Student: The target is a Kazal-like domain-containing protein from Myxococcia.

Target sequence: MCTKIACTKVCGTRGGVQCSSDEFCQFPKGVCSNPTDQYAGTCKKINKGGICPAIAKPVCGCDGKTYINDCKATNAGVNIASEGACKTP

Starting minibinder: SDFDYGGFDPDFVEQFEEFADEISDEFKDYLDNNGLYEEFLAMLDEDDDAVFIAKAKRLFRDVAESSGMLIEVDLSAKELRLLLKLLSRKIQAQ

Structure prediction before any mutation:
Amino acid sequence: MCTKIACTKVCGTRGGVQCSSDEFCQFPKGVCSNPTDQYAGTCKKINKGGICPAIAKPVCGCDGKTYINDCKATNAGVNIASEGACKTP
Amino acid sequence: SDFDYGGFDPDFVEQFEEFADEISDEFKDYLDNNGLYEEFLAMLDEDDDAVFIAKAKRLFRDVAESSGMLIEVDLSAKELRLLLKLLSRKIQAQ
């Protein structure tokens, strides 16, 4: 039932779609996994050469790497674990 | 080899390098047009983190206003020190 109302493809759930090979399933900030189907994700393009604005507000990616802003994390196909730089060991 | 990146993740430093490259011309123009280069260099030696952050955020705001470029910065003192050291190097190399 996706033809008459604004249709948002959801991913990362039992009833959701598989994202394309050039996409990743983006969950809300702070969510790195969805083992109990509590969240729905949205397919987002991975765009490693993508342009981001001049914003230096770091986030910690679910891959354990720090990104200078959320645009950089999204372009890399990485969900956001928390605001601010990752705590390094 | 002479530049100390303060133990930051190399991939993260690269993102700061790219950020600095993106704004370096506008940053240099602002400092030159207002005669603030020596004051900028002196700011890099500010020991008080809270004072340093306040000075740096104002400087980025002033550069953004002067250039019409959207520039937003919300960084720790350590991150700001890295960014401003990278900017000083890039401006000096121009």

Tutor: Every structure and outcome here is computed, so effects on binding are a model's best guesses rather than measurements.

Student: The first step is F12P+F19M, in the binder's first helix. Phe12 touches target Pro58, Thr66 and Ile68; Phe19 touches target Ala54, Ile55, Ala56 and Ile68. What is the net effect on binding?

Tutor: A predicted loss, so the starting design remains the reference. Pro12 keeps only Thr66, Met19 loses Ile55, and binder Gln15 loses its hydrogen bond to Thr66, though binder Val73 gains target Ala56. Proline may disturb the helix, but either change could be responsible.

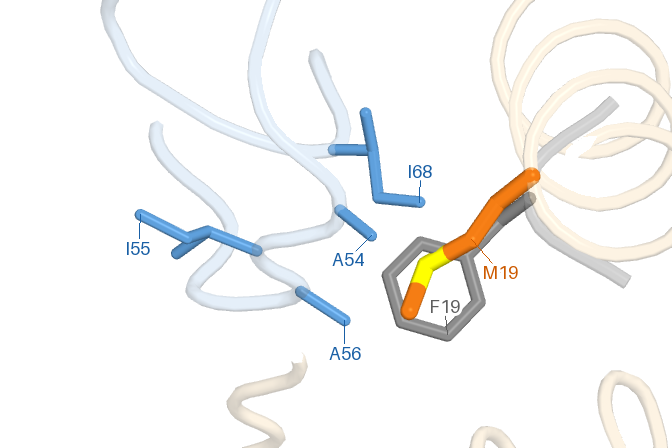
F19M beside target Ala54, Ile55, Ala56 and Ile68, with the old side chain gray, the new one orange and target residues blue. Throughout, dashed lines are the polar contacts of just the one model drawn; some don't hold up in repeat predictions, and the text doesn't count them.

Student: Binder Met69, in a loop, grazes target Ala54. Which way does M69I push binding?

Tutor: Nowhere, by prediction. Ile69 has no lasting contact, suggesting that the original touch contributes little.

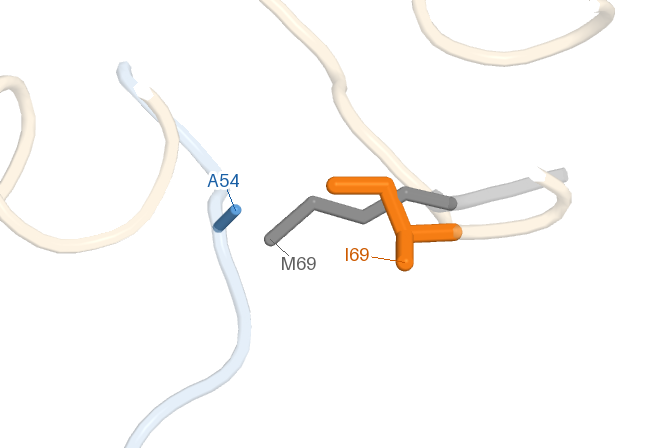
M69I near target Ala54.

Student: Binder Phe16, in the first helix, rests against target Ile68. Is F16W worth synthesizing for tighter binding?

Tutor: No, it is predicted to bind worse. Trp16 keeps Ile68 and adds target Ala56, but its larger ring may fit less comfortably.

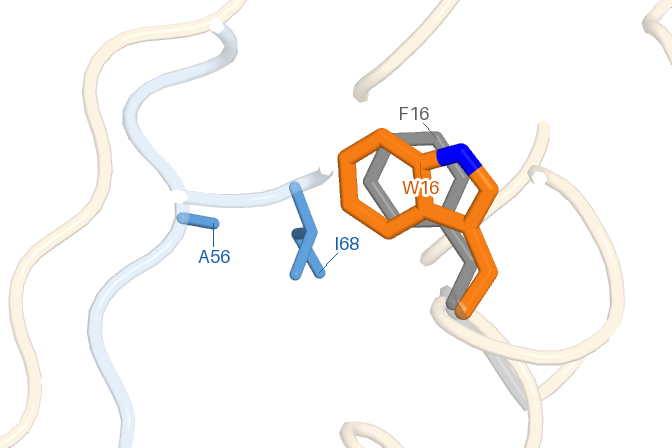
F16W with target Ala56 and Ile68.

Student: Next is Q15N+E22N, in the same helix. Gln15 hydrogen-bonds to the backbone of target Thr66 and Ile68 and touches Tyr67 and Ile68; Glu22 brushes target Cys52 and Ala54. How does the variant compare?

Tutor: Its predicted affinity falls short of the reference. Asn15 keeps only its Ile68 interactions, and Asn22 just brushes Cys52. Shorter reach may matter, though the changes cannot be separated.

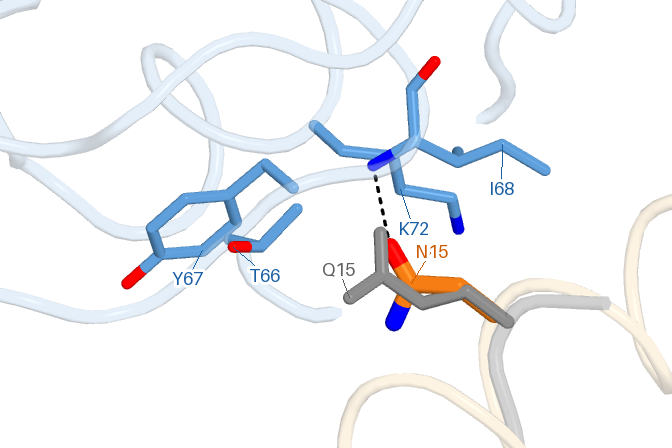
Q15N with target Thr66, Tyr67, Ile68 and Lys72.

Student: Binder loop residue Glu72 makes backbone-to-backbone hydrogen bonds with target Ala54 and Ala56, touches Ile55 and Lys57, and forms a salt bridge with Lys57. Your verdict on E72V?

Tutor: Neutral; predicted binding is flat. Val72 loses Lys57 but keeps Ile55 and the backbone bonds, which probably matter more than the charge.

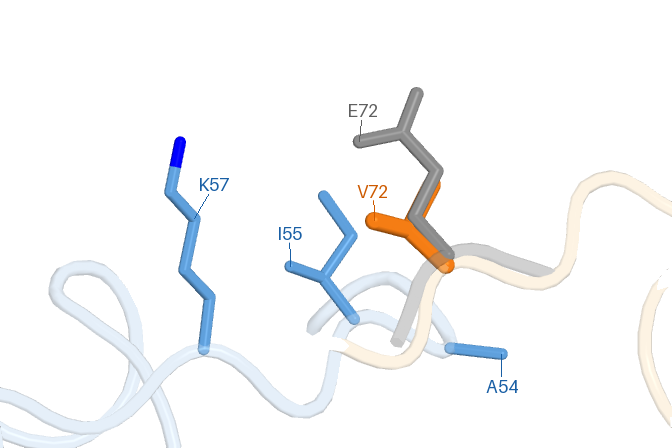
E72V with target Ala54, Ile55 and Lys57.

Student: Binder Glu39, in the second helix, makes no consistent target contact. Is E39D favourable or unfavourable?

Tutor: Neither, in the prediction. Asp39 keeps the charge and likewise stays off the interface.

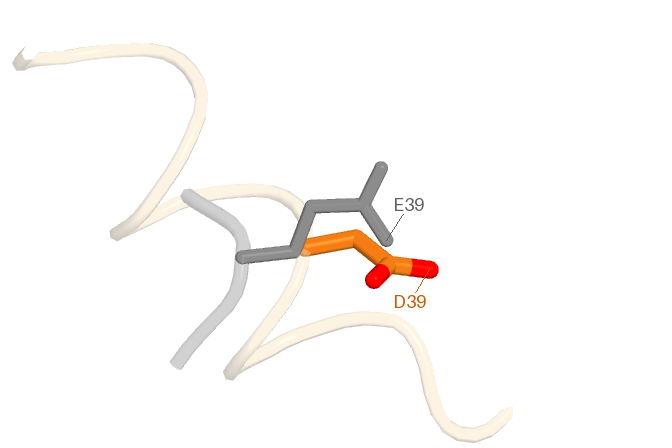
E39D, with no target residue near enough to draw.

Student: Binder Asp74, in the loop, bonds backbone to backbone with target Ala56 and touches Lys57. What is the net effect of D74E?

Tutor: None is predicted. Glu74 keeps both interactions, so the extra length apparently adds nothing.

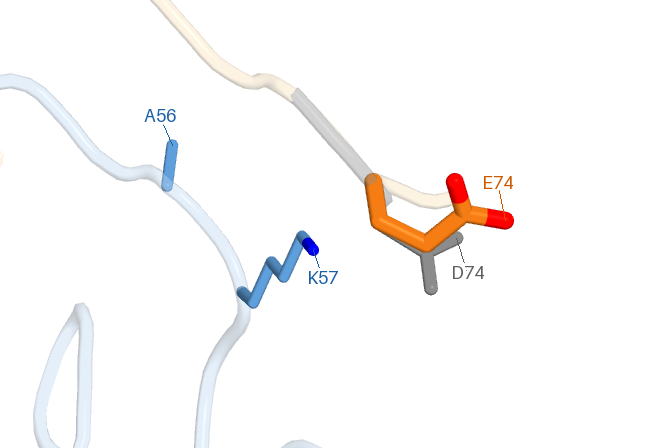
D74E with target Ala56 and Lys57.

Student: Its neighbour Val73 skims target Ala56. In which direction does V73I move binding?

Tutor: Computed binding stays put. Ile73 is larger but still only skims Ala56.

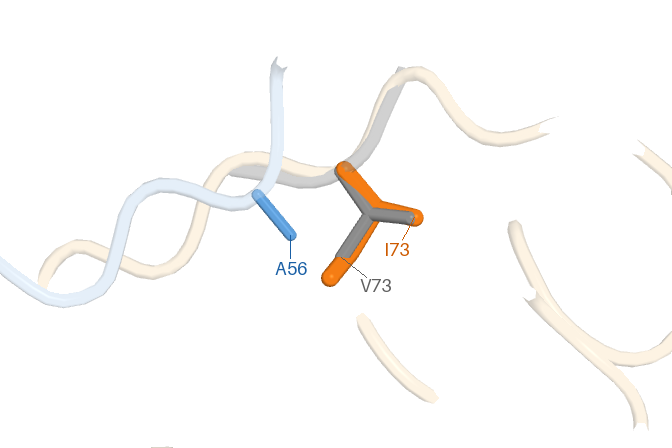
V73I near target Ala56.

Student: Back to binder Phe16, against target Ile68. Would F16Y be worth making?

Tutor: No, weaker binding is expected. Tyr16 still touches Ile68, so the contacts don't explain it. Together with tryptophan, it suggests little room for anything beyond phenylalanine.

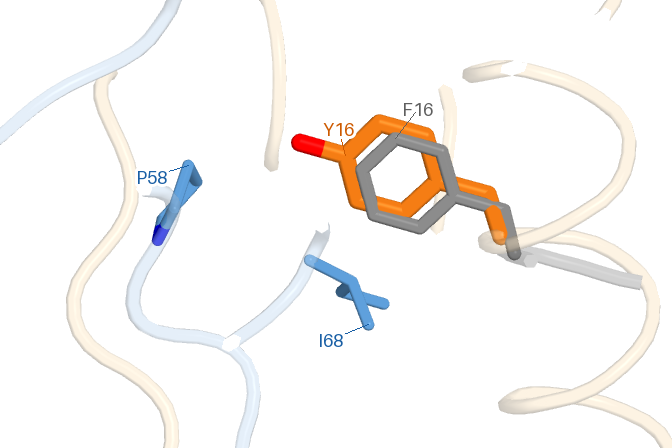
F16Y with target Pro58 and Ile68.

Student: Now Q15L+D74S. Gln15 bonds to target Thr66 and Ile68 and touches Tyr67; Asp74 meets target Ala56 and Lys57. How does this compare with the reference?

Tutor: Predicted affinity matches closely. Leu15 gives up the hydrogen bonds and lies against Thr66 and Tyr67, while Ser74 keeps its contacts. Binder Asp11 loses its salt bridge to target Lys65, and binder Phe12 trades Ile68 for target Ala85. Binder Leu70 gains target Pro53 and a backbone bond to Ala54, so gains may offset losses.

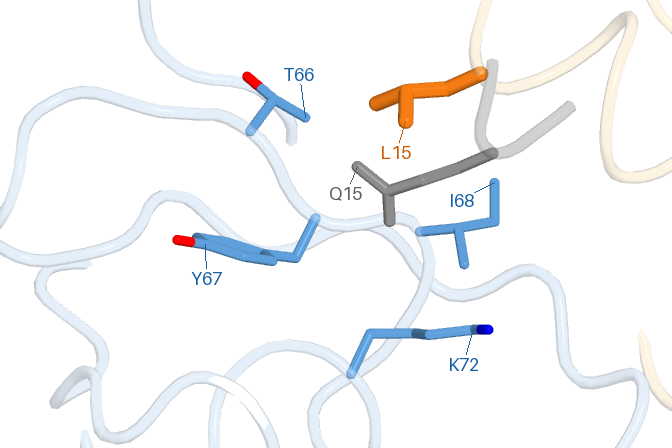
Q15L with target Thr66, Tyr67, Ile68 and Lys72.

Student: Binder Phe19 covers target Ala54, Ile55, Ala56 and Ile68. What verdict does F19K get?

Tutor: Strongly unfavourable; predicted binding drops sharply, and the model cannot place the binder reliably. Putting a charge against this nonpolar patch is probably very costly.

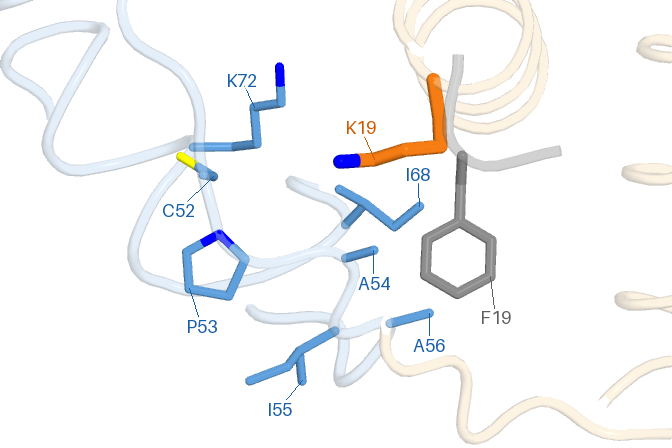
F19K with target residues including Ala54, Ile55, Ala56 and Ile68.

Student: In the binder, Glu22 lightly touches target Cys52 and Ala54, and Met69 grazes Ala54. Is E22F+M69L favourable or unfavourable?

Tutor: Neither; it looks neutral in the model. Phe22 settles against Ala54, Leu69 comes away, and binder Phe12 gains target Tyr67. Added contact need not improve the prediction.

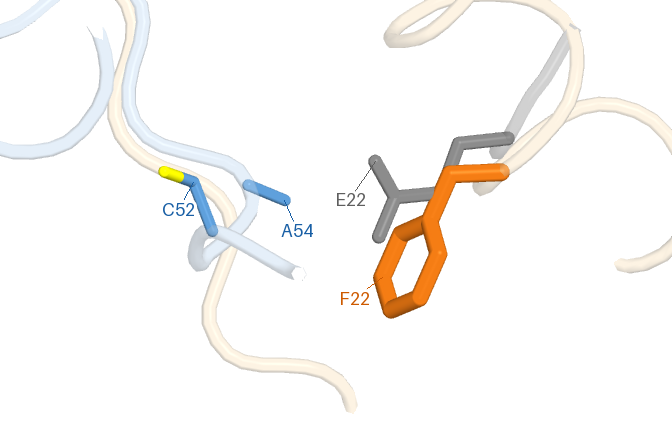
E22F with target Cys52 and Ala54.

Student: Binder Phe12 sits against target Pro58, Thr66 and Ile68. What is the net effect of F12L?

Tutor: A predicted gain, and this becomes the reference. Leu12 keeps Thr66 and Ile68 but loses Pro58, and binder Gln15 loses its bond to Thr66. Leucine may sit more easily here, but the contacts don't explain the gain.

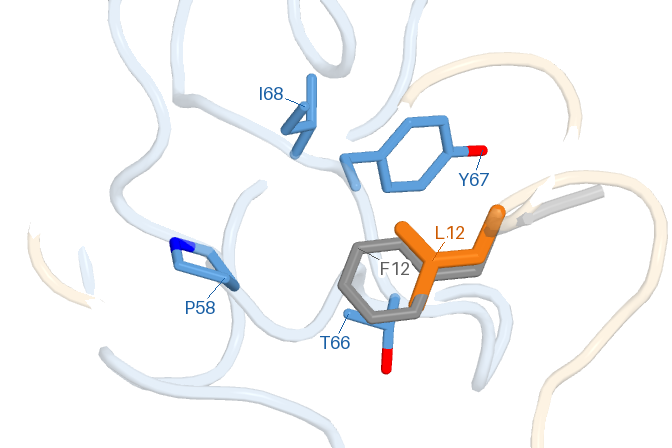
F12L with target Pro58, Thr66, Tyr67 and Ile68.

Student: Binder Glu18, in the first helix, forms a salt bridge with target Lys72; Glu79, in the fourth, brushes target Pro58 and Ala85. Which way does E18N+E79K push binding?

Tutor: Downward, by prediction. Asn18 loses the bridge and Lys79 brushes only Ala85. The binder's Asp11, Leu12 and Glu72 lose their bridge to target Lys65 and packing with Ile68 and Lys57, respectively, though its Leu70 gains Pro53. Removing negative charge near a lysine-bearing surface may hurt, but neither change is isolated.

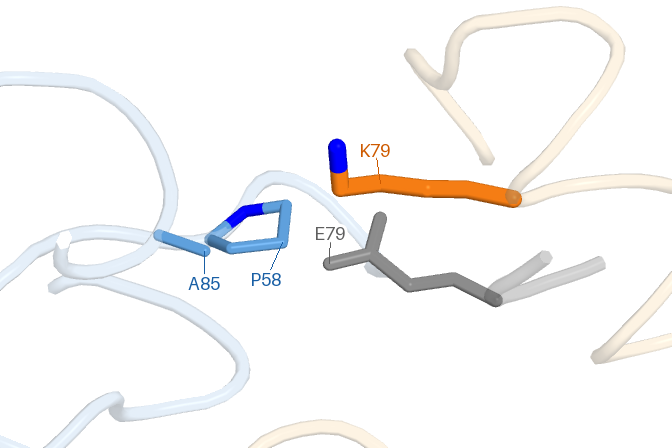
E79K with target Pro58 and Ala85.

Student: Binder Leu12 touches target Thr66 and Ile68, while Glu22 grazes target Cys52 and Ala54. Is L12Y+E22H worth synthesizing?

Tutor: Likely yes; predicted binding improves, and both changes enter the reference. Tyr12 keeps the same partners, and His22 lies against target Pro53 and Ala54. Wider coverage of that loop may help, but the credit could belong to either change.

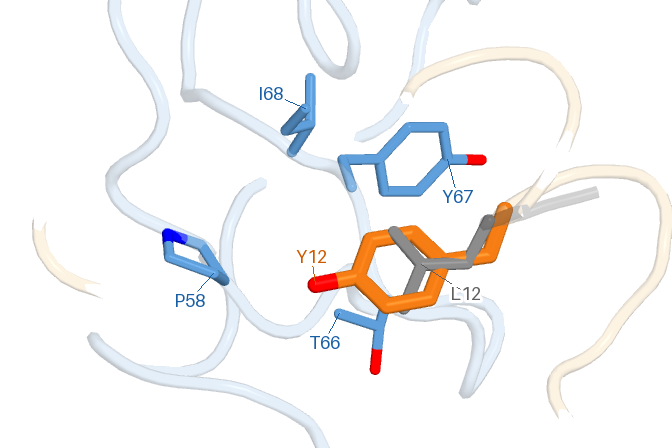
L12Y with target Pro58, Thr66, Tyr67 and Ile68.

Student: Binder loop residue Leu75 nestles against target Ala56 and Pro58. How does L75D compare in affinity?

Tutor: It is predicted to fall far short of the reference. Asp75 loses both contacts, and binder Glu72 stops packing against target Lys57. A short, charged side chain presumably cannot replace this hydrophobic anchor.

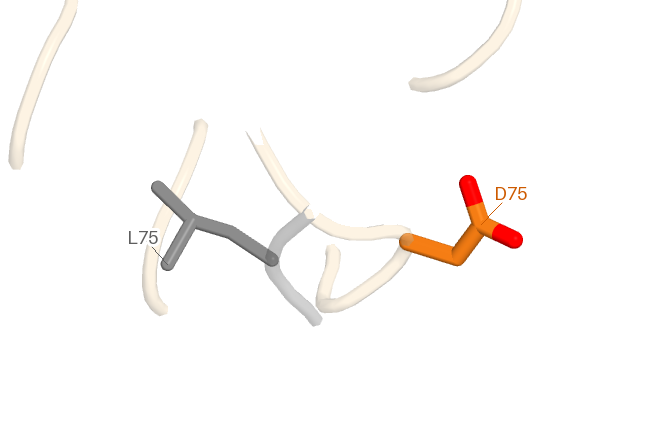
L75D, with the old binder overlaid on the new pose and no target residue near enough to draw.

Student: Binder Asp74 now has just its backbone bond to target Ala56. Your verdict on D74N?

Tutor: Neutral for predicted binding. Asn74 keeps the bond, although binder Glu72 loses its packing with target Lys57. As with glutamate and serine, the backbone seems to do the work.

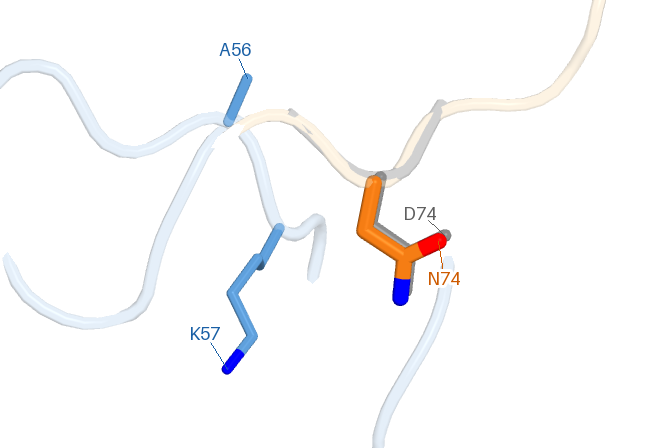
D74N with target Ala56 and Lys57.

Student: Binder Glu72 still bonds to the backbone of target Ala54 and Ala56, touches Ile55 and Lys57, and bridges to Lys57. Is E72V favourable or unfavourable in this reference?

Tutor: Neither, the model suggests. Val72 keeps the backbone bonds and touches both Ile55 and Lys57. The salt bridge again seems dispensable.

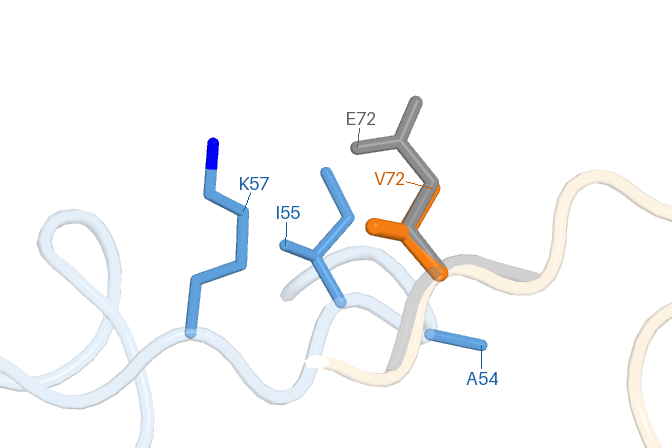
E72V beside target Ala54, Ile55 and Lys57.

Student: Binder Asp25, in the first helix, has no regular contact with the target. What is the net effect of D25N?

Tutor: No net effect is predicted. Asn25 also stays clear, so this charge probably matters little.

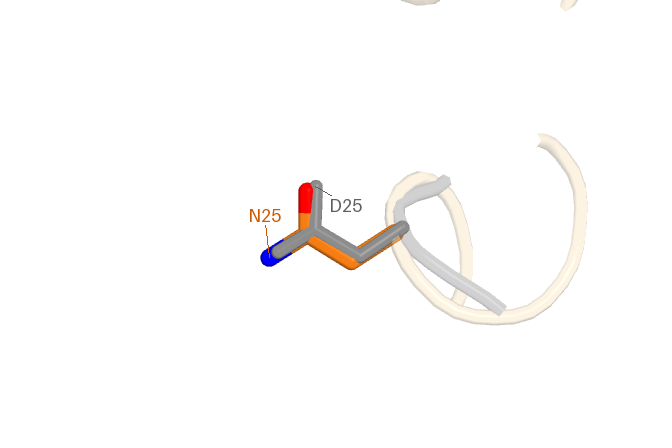
D25N, with no target residue near enough to draw.

Student: Which design is best overall?

Tutor: The one carrying F12Y+E22H, which is predicted to bind far better than the start.

Final sequence: SDFDYGGFDPDYVEQFEEFADHISDEFKDYLDNNGLYEEFLAMLDEDDDAVFIAKAKRLFRDVAESSGMLIEVDLSAKELRLLLKLLSRKIQAQ

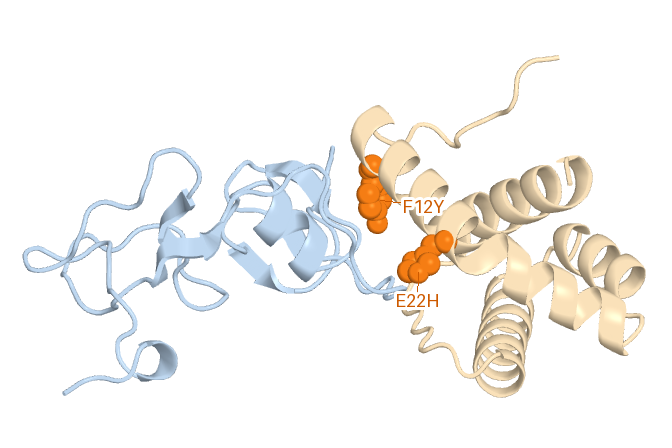
The final complex, with the target pale blue, the binder pale orange and side chains that differ from the start as orange spheres.

Student: What does this target want from a binder?

Tutor: The predictions favour hydrophobic cover for target Ala54 through Ala56, Pro58 and Ile68, supplied by binder Phe19, Leu75 and Phe16. Avoid charge at 19 and 75, and tyrosine or tryptophan at 16.

At binder position 12, leucine is favoured over phenylalanine, and tyrosine paired with His22 does better still. Proline at 12 and asparagine at 15 warrant caution, though each appears only alongside another change.

The binder's loop should keep the backbone bonds from positions 72 and 74 to target Ala54 and Ala56, while those side chains can vary. The best design also keeps Gln15's bond to target Ile68 and salt bridges from Asp11 and Glu18 to target Lys65 and Lys72, though their individual value remains uncertain.